Antibody Fv variants against a RidA family protein from Kitasatospora

The target was a RidA family protein from Kitasatospora, and the sequence used may represent one domain of it. The modelled site lay mainly on two helices and their adjoining loops.

Target sequence: MTDISRISPAELHSTAGYAHITVVEAGRTAQLAGQCPLDRDEALVGEGDLFAQIDQVVANSLVALAAAGVGPDRVVRSVIYVVSDRSEVLGAAWAHLQAGPLAPAFATASTLLGVAALGYRGQLVEIDLTAALP

Starting Fv: VH: QVQLQQWGAGLLKPSETLSLTCAVYGGSLSNSLWSWIRQPPGKGLEWIGEIDKDGRTSYNPSLKSRVTMSVDTSKNQFSLKVSSVTAADTAVYFCARAKSFQMAFDVWGKGTTVTVSS VL: QSVLTQPPSASGTPGQRVSISCSGSSSKFGHALVWWYQQLPGTAPKLLIFFNSKRPSGVPDRFSGSKSGTSASLAISGLRSEDEADYYCAAFDVNLLAHVFGTGTKVTVL

Co-folded model of the target and the binder:
């Protein structure tokens, strides 16, 4: 069988694509630092543009996963931070992530949060991933 | 399966207030955004605004000064008012649902034709 | 206010492939998601494509969507007479919290 199980009990609400529970067999994990919308030179990509920033964070997350030897289908936990107090903005961010190449990372146990600020000036999004290594 | 039924006055004079209502069957107002979208004769679709179950709204900036939407959770309904109508407000008006995280209008009412006389 | 521009018309014969473009006036459109709607004559629009390229249940796979840079495209392969309709792209402007529809394309089956 697979070493990763995703469970959504019928007693819990229907989700927007994530799993309520991800169960991982004991083994090595990759703990990614929160990925930010910066390029290699530490310059913010997409100032004032949430979706451009998401695309950069997605690209950076794929680089980090590949360096750990895995793809997004090995992600077992994700946390998404968005600078906003509007659920519409959080929903748009989620939709964008579901439409892009990191989408399998959000079929797992996931948390989506609105926050007042993130660490880099002008930063609107950050994504924190954990992956199971074979 | 969610279905939408809409009604309201179809013939108005200039300066009157357009008022339309949309009832939701087969589901609740929760976890969705409820929109009005209009289509002038022979022209394209124009989004008017949206409302959630708590009455929180977002409106098309070009219409915002004349548009009010409301929700009645006890009747499972939401409504549109457009004040100070002119002939430019003549259109078929649709209500529609978008689920919060798909942001896609996946359920539509059948439309209500509103004519503003000259 | 953002404008999504589509060609006013497109046509093909049965069995052909027809493509409809959708382009935004804002550079931010390059990172935006696109939805597509079909409107048969005299009816309400129907969701055809969401998230640039995904089909809801019940939409045939001969309808496909794609997005590259600031241009999105809907393709209809194996064109049938029942595909004669108006087609609209749409996007969401996250700064205005507003949905925007494209100008619309009438597809004619010759």
């Amino acid at each position: 069988m697979t070493d990763i199980s995703r469970i959504s009990p019928a007693e819990l609400h229907s989700t927007a694509g994530y799993a309520h529970i991800t169960v991982v067999e004991a083994g090595r994990t990759a703990q990614l630092a929160g990925q930010c919308p910066l390029d290699r030179d530490e310059a913010l990509v997409g100032e004032g543009d949430l979706f451009a920033q998401i695309d950069q964070v997605v690209a950076n997350s794929l680089v980090a996963l590949a360096a750990a030897g895995v793809g997004p289908d090995r992600v077992v936990r994700s946390v998404i931070y968005v600078v906003s107090d509007r659920s519409e903005v959080l929903g748009a961010a989620w939709a964008h992530l579901q439409a892009g190449p990191l989408a399998p990372a959000f079929a797992t146990a996931s948390t989506l949060l609105g926050v007042a600020a993130l660490g880099y000036r002008g930063q609107l999004v950050e994504i924190d991933l954990t992956a199971a290594l074979p | 399966q969610v279905q939408l039924q809409q009604w309201g006055a179809g013939l108005l004079k200039p300066s009157e207030t357009l008022s339309l209502t949309c009832a939701v069957y087969g589901g609740s107002l929760s976890n969705s955004l409820w929109s009005w979208i209009r289509q002038p004769p022979g022209k394209g679709l124009e989004w008017i605004g949206e409302i959630d179950k708590d009455g929180r709204t977002s409106y098309n900036p070009s219409l915002k000064s004349r548009v009010t939407m409301s929700v009645d959770t006890s009747k499972n309904q939401f409504s549109l008012k457009v004040s100070s109508v002119t002939a430019a407000d003549t259109a078929v008006y649709f209500c529609a649902r978008a689920k919060s995280f798909q942001m896609a209008f996946d359920v539509w009412g059948k439309g209500t034709t509103v004519t503003v006389s000259s | 206010q953002s404008v999504l521009t589509q060609p006013p018309s497109a046509s093909g014969t049965p069995g052909q492939r027809v493509s409809i473009s959708c382009s935004g006036s804002s550079s931010k459109f390059g990172h935006a998601l696109v939805w597509w709607y079909q409107q048969l004559p005299g009816t309400a629009p129907k969701l055809l494509i969401f998230f640039n390229s995904k089909r809801p249940s019940g939409v045939p796979d001969r309808f496909s969507g794609s997005k590259s840079g600031t241009s999105a495209s809907l393709a209809i392969s194996g064109l049938r007479s029942e595909d004669e309709a108006d087609y609209y792209c749409a996007a969401f402007d996250v700064n205005l919290l507003a949905h925007v529809f494209g100008t619309g394309t009438k597809v004619t089956v010759l």

Residues were numbered sequentially along each chain, and antibody residues are marked heavy or light. On the target, one helix carried L50, F51, A52 and D55, preceded by G48 and D49. The other presented residues from S87 to A99, preceded by D85 and R86. All structures and effects on binding were computed with a model, and none was measured. Each step was made on, and compared with, the best design up to that point, termed the baseline.

Step 1. Heavy L33F, in CDR-H1, was computed to be favorable and entered the baseline. The leucine had made no steady contact with the target, whereas the phenylalanine lay against target S87 and E88. The larger ring probably spanned a gap to the start of this helix that leucine could not fill.

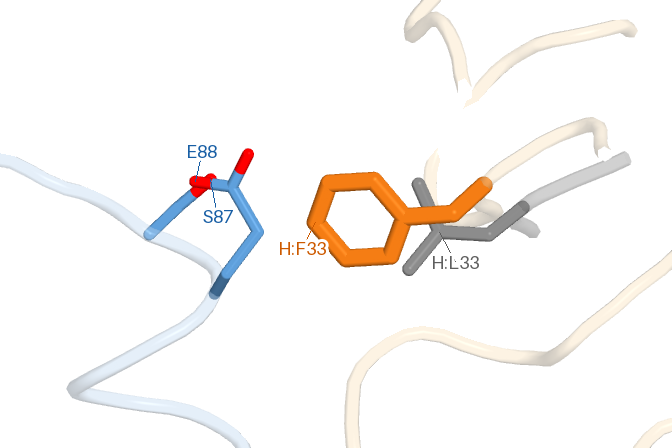
Heavy L33F beside target S87 and E88, with the old side chain in gray, the new one in orange and target residues in blue. In every panel, a dashed line is a polar contact in that particular model; the text follows the consensus of the predictions, so the two can differ.

Step 2. Light K28N + L33G, both in CDR-L1, greatly reduced predicted binding, and the baseline was kept. Light K28 had hydrogen-bonded to the backbone of target G48 and rested against D49, while light L33 had covered target A95, H96 and A99. The variant could not be placed on the target with confidence, so its contacts were unknown. Asparagine's shorter reach and glycine's lack of a side chain were both plausible causes, and this step did not separate them.

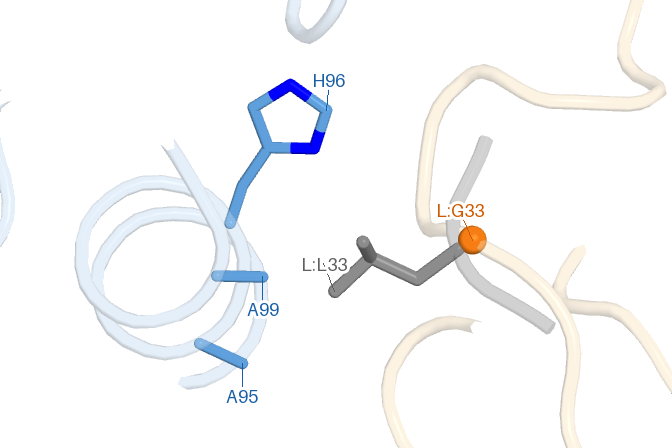
Light L33G, with the variant laid onto the earlier design's pose, near target A95, H96 and A99.

Step 3. Light F92L, in CDR-L3, was computed to be unfavorable and was not retained. The phenylalanine had sat against target A92, but leucine only grazed that residue and target F51. Heavy M103 also lost its contact with target A92, although light L97 gained one with target V89. A broad ring may have covered the small alanine side chain better than a branched aliphatic group could.

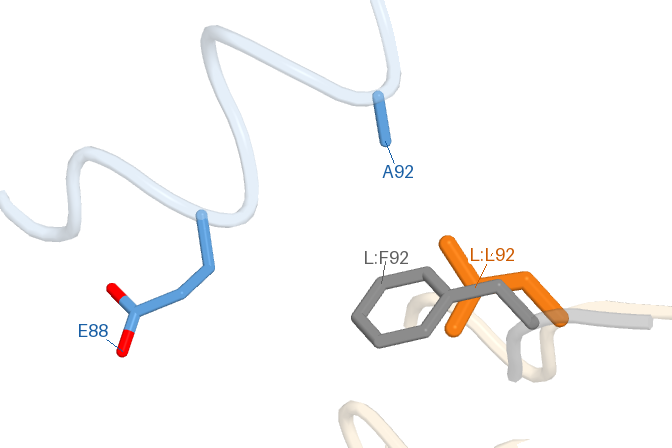
Light F92L with target E88 and A92.

Step 4. With heavy F101I + light L33N, predicted binding was sharply reduced, and neither mutation was kept. Heavy F101, in CDR-H3, had contacted target A16, G91 and W94, a largely nonpolar patch where the glycine presumably left room for a ring. No reliable arrangement of the new complex was obtained. Removing that ring, placing a polar amide where light L33 had met target A95, H96 and A99, or both could have been responsible.

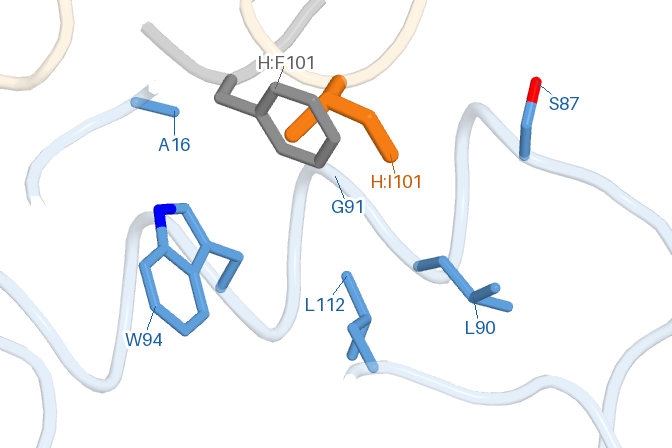
Heavy F101I among target A16, S87, L90, G91, W94 and L112.

Step 5. Heavy S58W + light H31V was computed to be strongly unfavorable, leaving the baseline as it was. Heavy S58, in CDR-H2, had only brushed target R86 and E88. Light H31, in CDR-L1, had contacted target F51, A52 and D55, with a hydrogen bond to D55 and another from its own backbone to target H96. The variant's binding geometry was uncertain. Valine has no side-chain group for hydrogen bonding, and tryptophan may have crowded the interface, but neither effect was isolated.

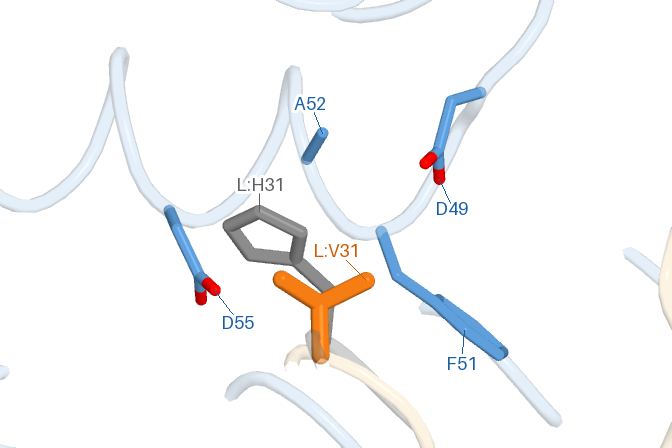
Light H31V, with the variant superimposed on the earlier design's pose, near target D49, F51, A52 and D55.

Step 6. Heavy S100L + light G30R greatly improved predicted binding, and both mutations were carried forward. In CDR-H3, a serine in marginal contact with target G91 gave way to a leucine that packed against target S87. Light position 30 made no steady target contact as either glycine or arginine, and light H31 lost its packing against target D55 while keeping the hydrogen bond. The leucine offered the more visible explanation, but an indirect effect of the arginine on loop shape or overall charge could not be excluded.

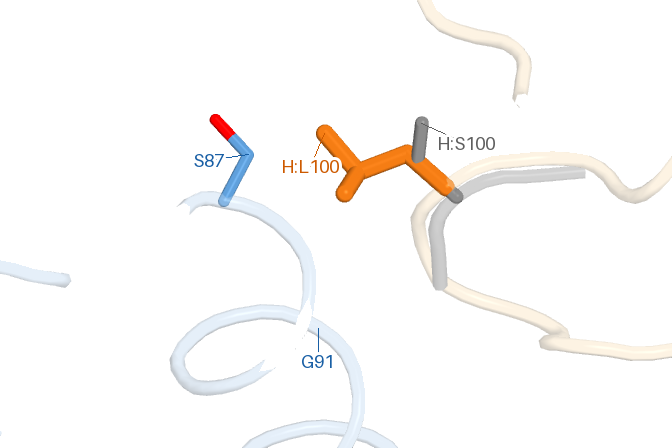
Heavy S100L with target S87 and G91.

Step 7. Light F92K reduced predicted binding and was set aside. The ring's contact with target A92 was replaced by glancing contacts with target F51 and E88, and no salt bridge to the glutamate appeared. Light H31 regained its packing against target D55, but light K28, V94 and L97 lost interactions with target G48, V89 and R86, respectively. Together with step 3, this suggested that the aromatic ring helped to seat the surrounding loops.

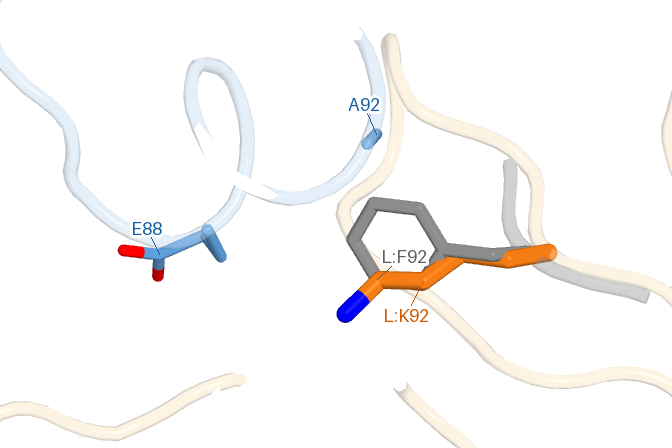
Light F92K with target E88 and A92.

Step 8. Light L33W was computed to be highly unfavorable, so the leucine stayed. It had fitted against target A95, H96 and A99, whereas the tryptophan variant gave no dependable model of the complex. The indole was probably too bulky for this close approach to the helix. Although glycine and asparagine had been tried only alongside other mutations, all three results were consistent with a preference for a medium-sized hydrophobic side chain.

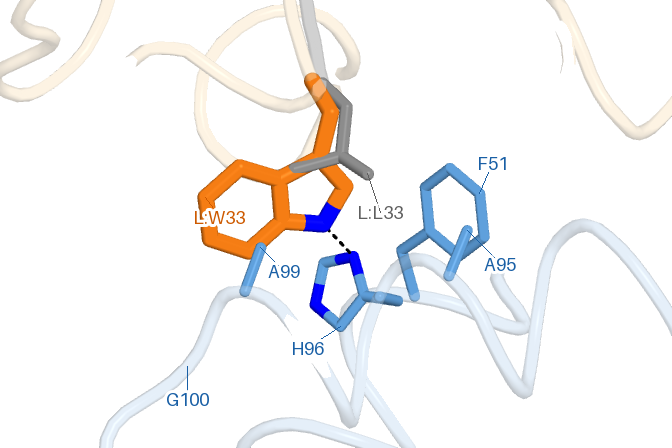
Light L33W with target F51, A95, H96, A99 and G100.

Step 9. Light V94P + L97I, both in CDR-L3, improved predicted binding, and the pair joined the baseline. Proline kept the valine's contacts with target L50 and F51 but not V89. Isoleucine kept the leucine's contact with target R86 and added E88 and V89, while heavy E50 and M103 also came to rest against target E88. Proline may have stiffened the loop and isoleucine may have fitted the helix more closely, but their shares of the gain were unresolved.

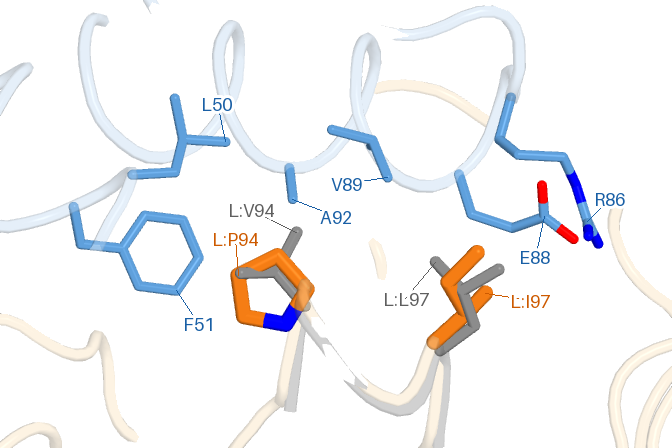
Light V94P + L97I with target L50, F51, R86, E88, V89 and A92.

Step 10. Heavy R56D, in CDR-H2, left predicted binding essentially unchanged and was not adopted. The arginine had formed a salt bridge with target D85 and a hydrogen bond to its backbone, but had also pressed against the like-charged target R86. Aspartate made no persistent contact, and light F51 lost its contact with target Q98. The arginine's attraction and repulsion may have roughly cancelled, making it dispensable despite its polar bonds.

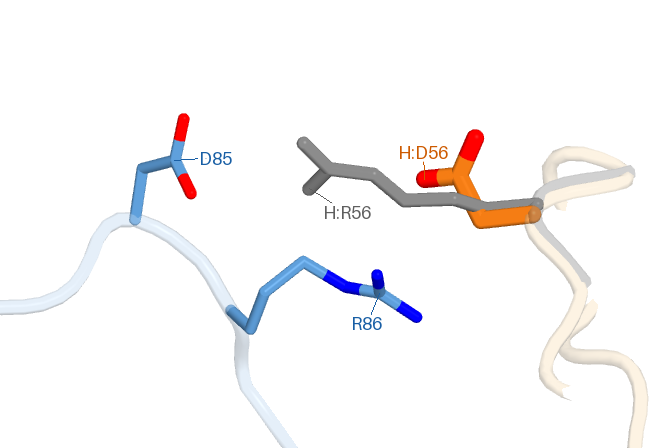
Heavy R56D with target D85 and R86.

Step 11. Heavy L100N + M103R was computed to be about neutral, and the baseline stood. Asparagine lost the leucine's contact with target S87, while arginine kept the methionine's contacts with target E88 and G91 and added A92. Heavy F33 and E50 no longer packed against target S87 and E88, respectively. Either the arginine offset these losses, or the leucine mattered less than step 6 had suggested.

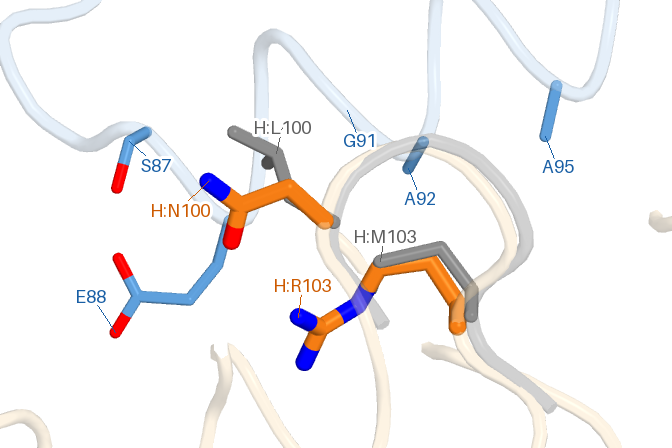
Heavy L100N + M103R with target S87, E88, G91, A92 and A95.

Step 12. For light H31L, predicted binding was reduced, and the histidine was retained. It had lain against target F51 and A52 and hydrogen-bonded to D55, whereas leucine held no steady contact. Light K28 also lost its interactions with target G48 and D49, and light L33 its contact with target A99. In keeping with step 5, a polar ring able to bond to the aspartate appeared to anchor CDR-L1 better than an aliphatic side chain.

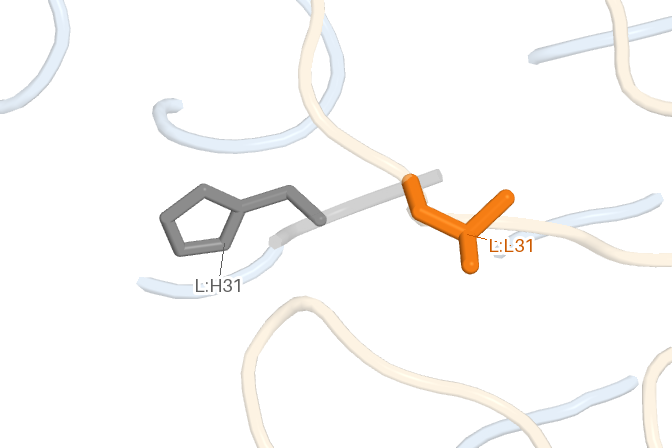
Light H31L, with the old binder laid onto the new pose and no target residue close enough to be drawn.

Step 13. After heavy M103L + light P94S, predicted binding was about the same, and neither mutation was carried forward. Leucine contacted target A92 in place of E88 and G91, serine kept target F51 but not L50, and light F51 lost contact with target Q98. Both positions seemed tolerant, although opposing effects could have masked each other.

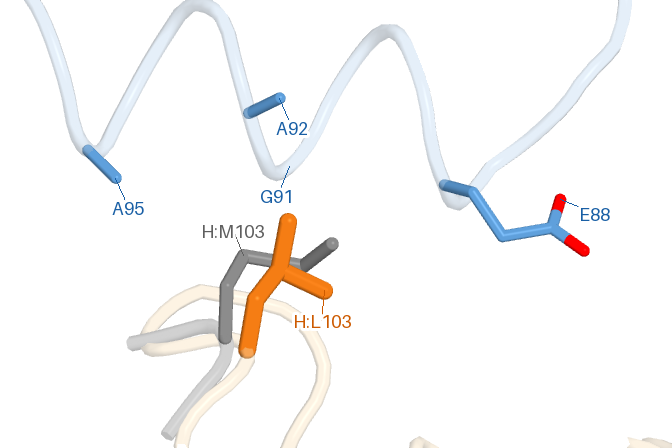
Heavy M103L with target E88, G91, A92 and A95.

Step 14. Heavy T57Q, in CDR-H2, had no appreciable effect on predicted binding and was not kept. Both residues hydrogen-bonded to target R86 through their own backbone, which probably explained why the side chain mattered little. Heavy R56 ceased to pack against target R86, at no evident cost.

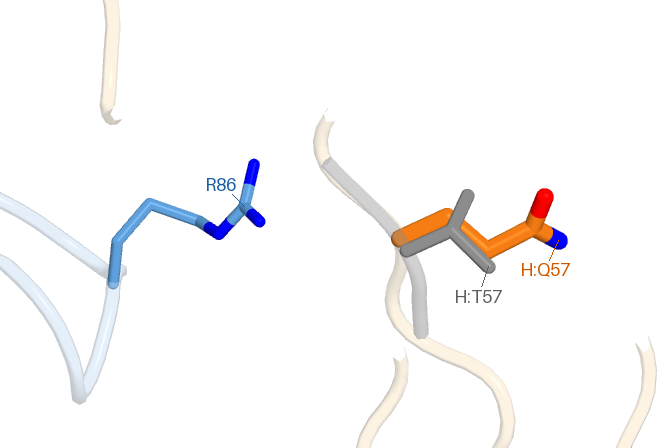
Heavy T57Q with target R86.

The best design overall was the baseline set at step 9, carrying heavy L33F + S100L and light G30R + V94P + L97I. Its predicted binding was greatly improved over the starting Fv, and its interface was modelled with confidence.

Final Fv: VH: QVQLQQWGAGLLKPSETLSLTCAVYGGSLSNSFWSWIRQPPGKGLEWIGEIDKDGRTSYNPSLKSRVTMSVDTSKNQFSLKVSSVTAADTAVYFCARAKLFQMAFDVWGKGTTVTVSS VL: QSVLTQPPSASGTPGQRVSISCSGSSSKFRHALVWWYQQLPGTAPKLLIFFNSKRPSGVPDRFSGSKSGTSASLAISGLRSEDEADYYCAAFDPNLIAHVFGTGTKVTVL

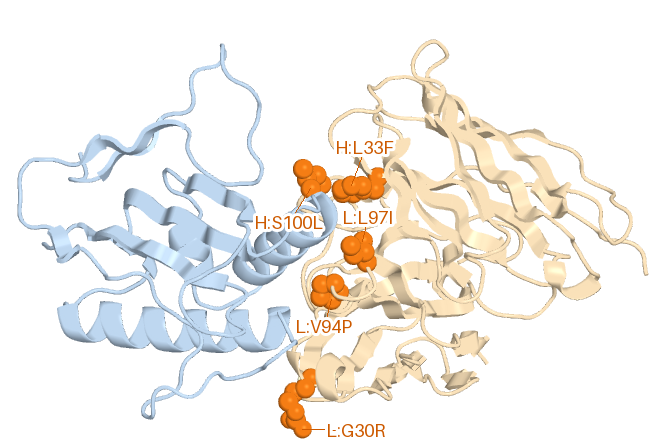
The whole final complex, with the target in pale blue, the Fv in pale orange and side chains that differ from the start as orange spheres.

Taken together, the predictions favored a binder that covered both target helices with well-fitted hydrophobic side chains, supported by a polar anchor. Single mutations supported phenylalanine at heavy 33 against target S87 and E88, phenylalanine at light 92 over target A92, leucine at light 33 against target A95, H96 and A99, and histidine at light 31 bonded to target D55. Paired mutations pointed less directly to an aromatic ring at heavy 101 near target W94 and to lysine at light 28 near target G48 and D49. Heavy L100 with light R30, and light P94 with I97, were favored as pairs. Heavy 56, 57 and 103 and light 94 appeared to accept the alternatives tried. The predictions disfavored a much larger side chain at light 33, and probably a very small or polar one, as well as aliphatic replacements for light H31 and removal of the ring at light 92.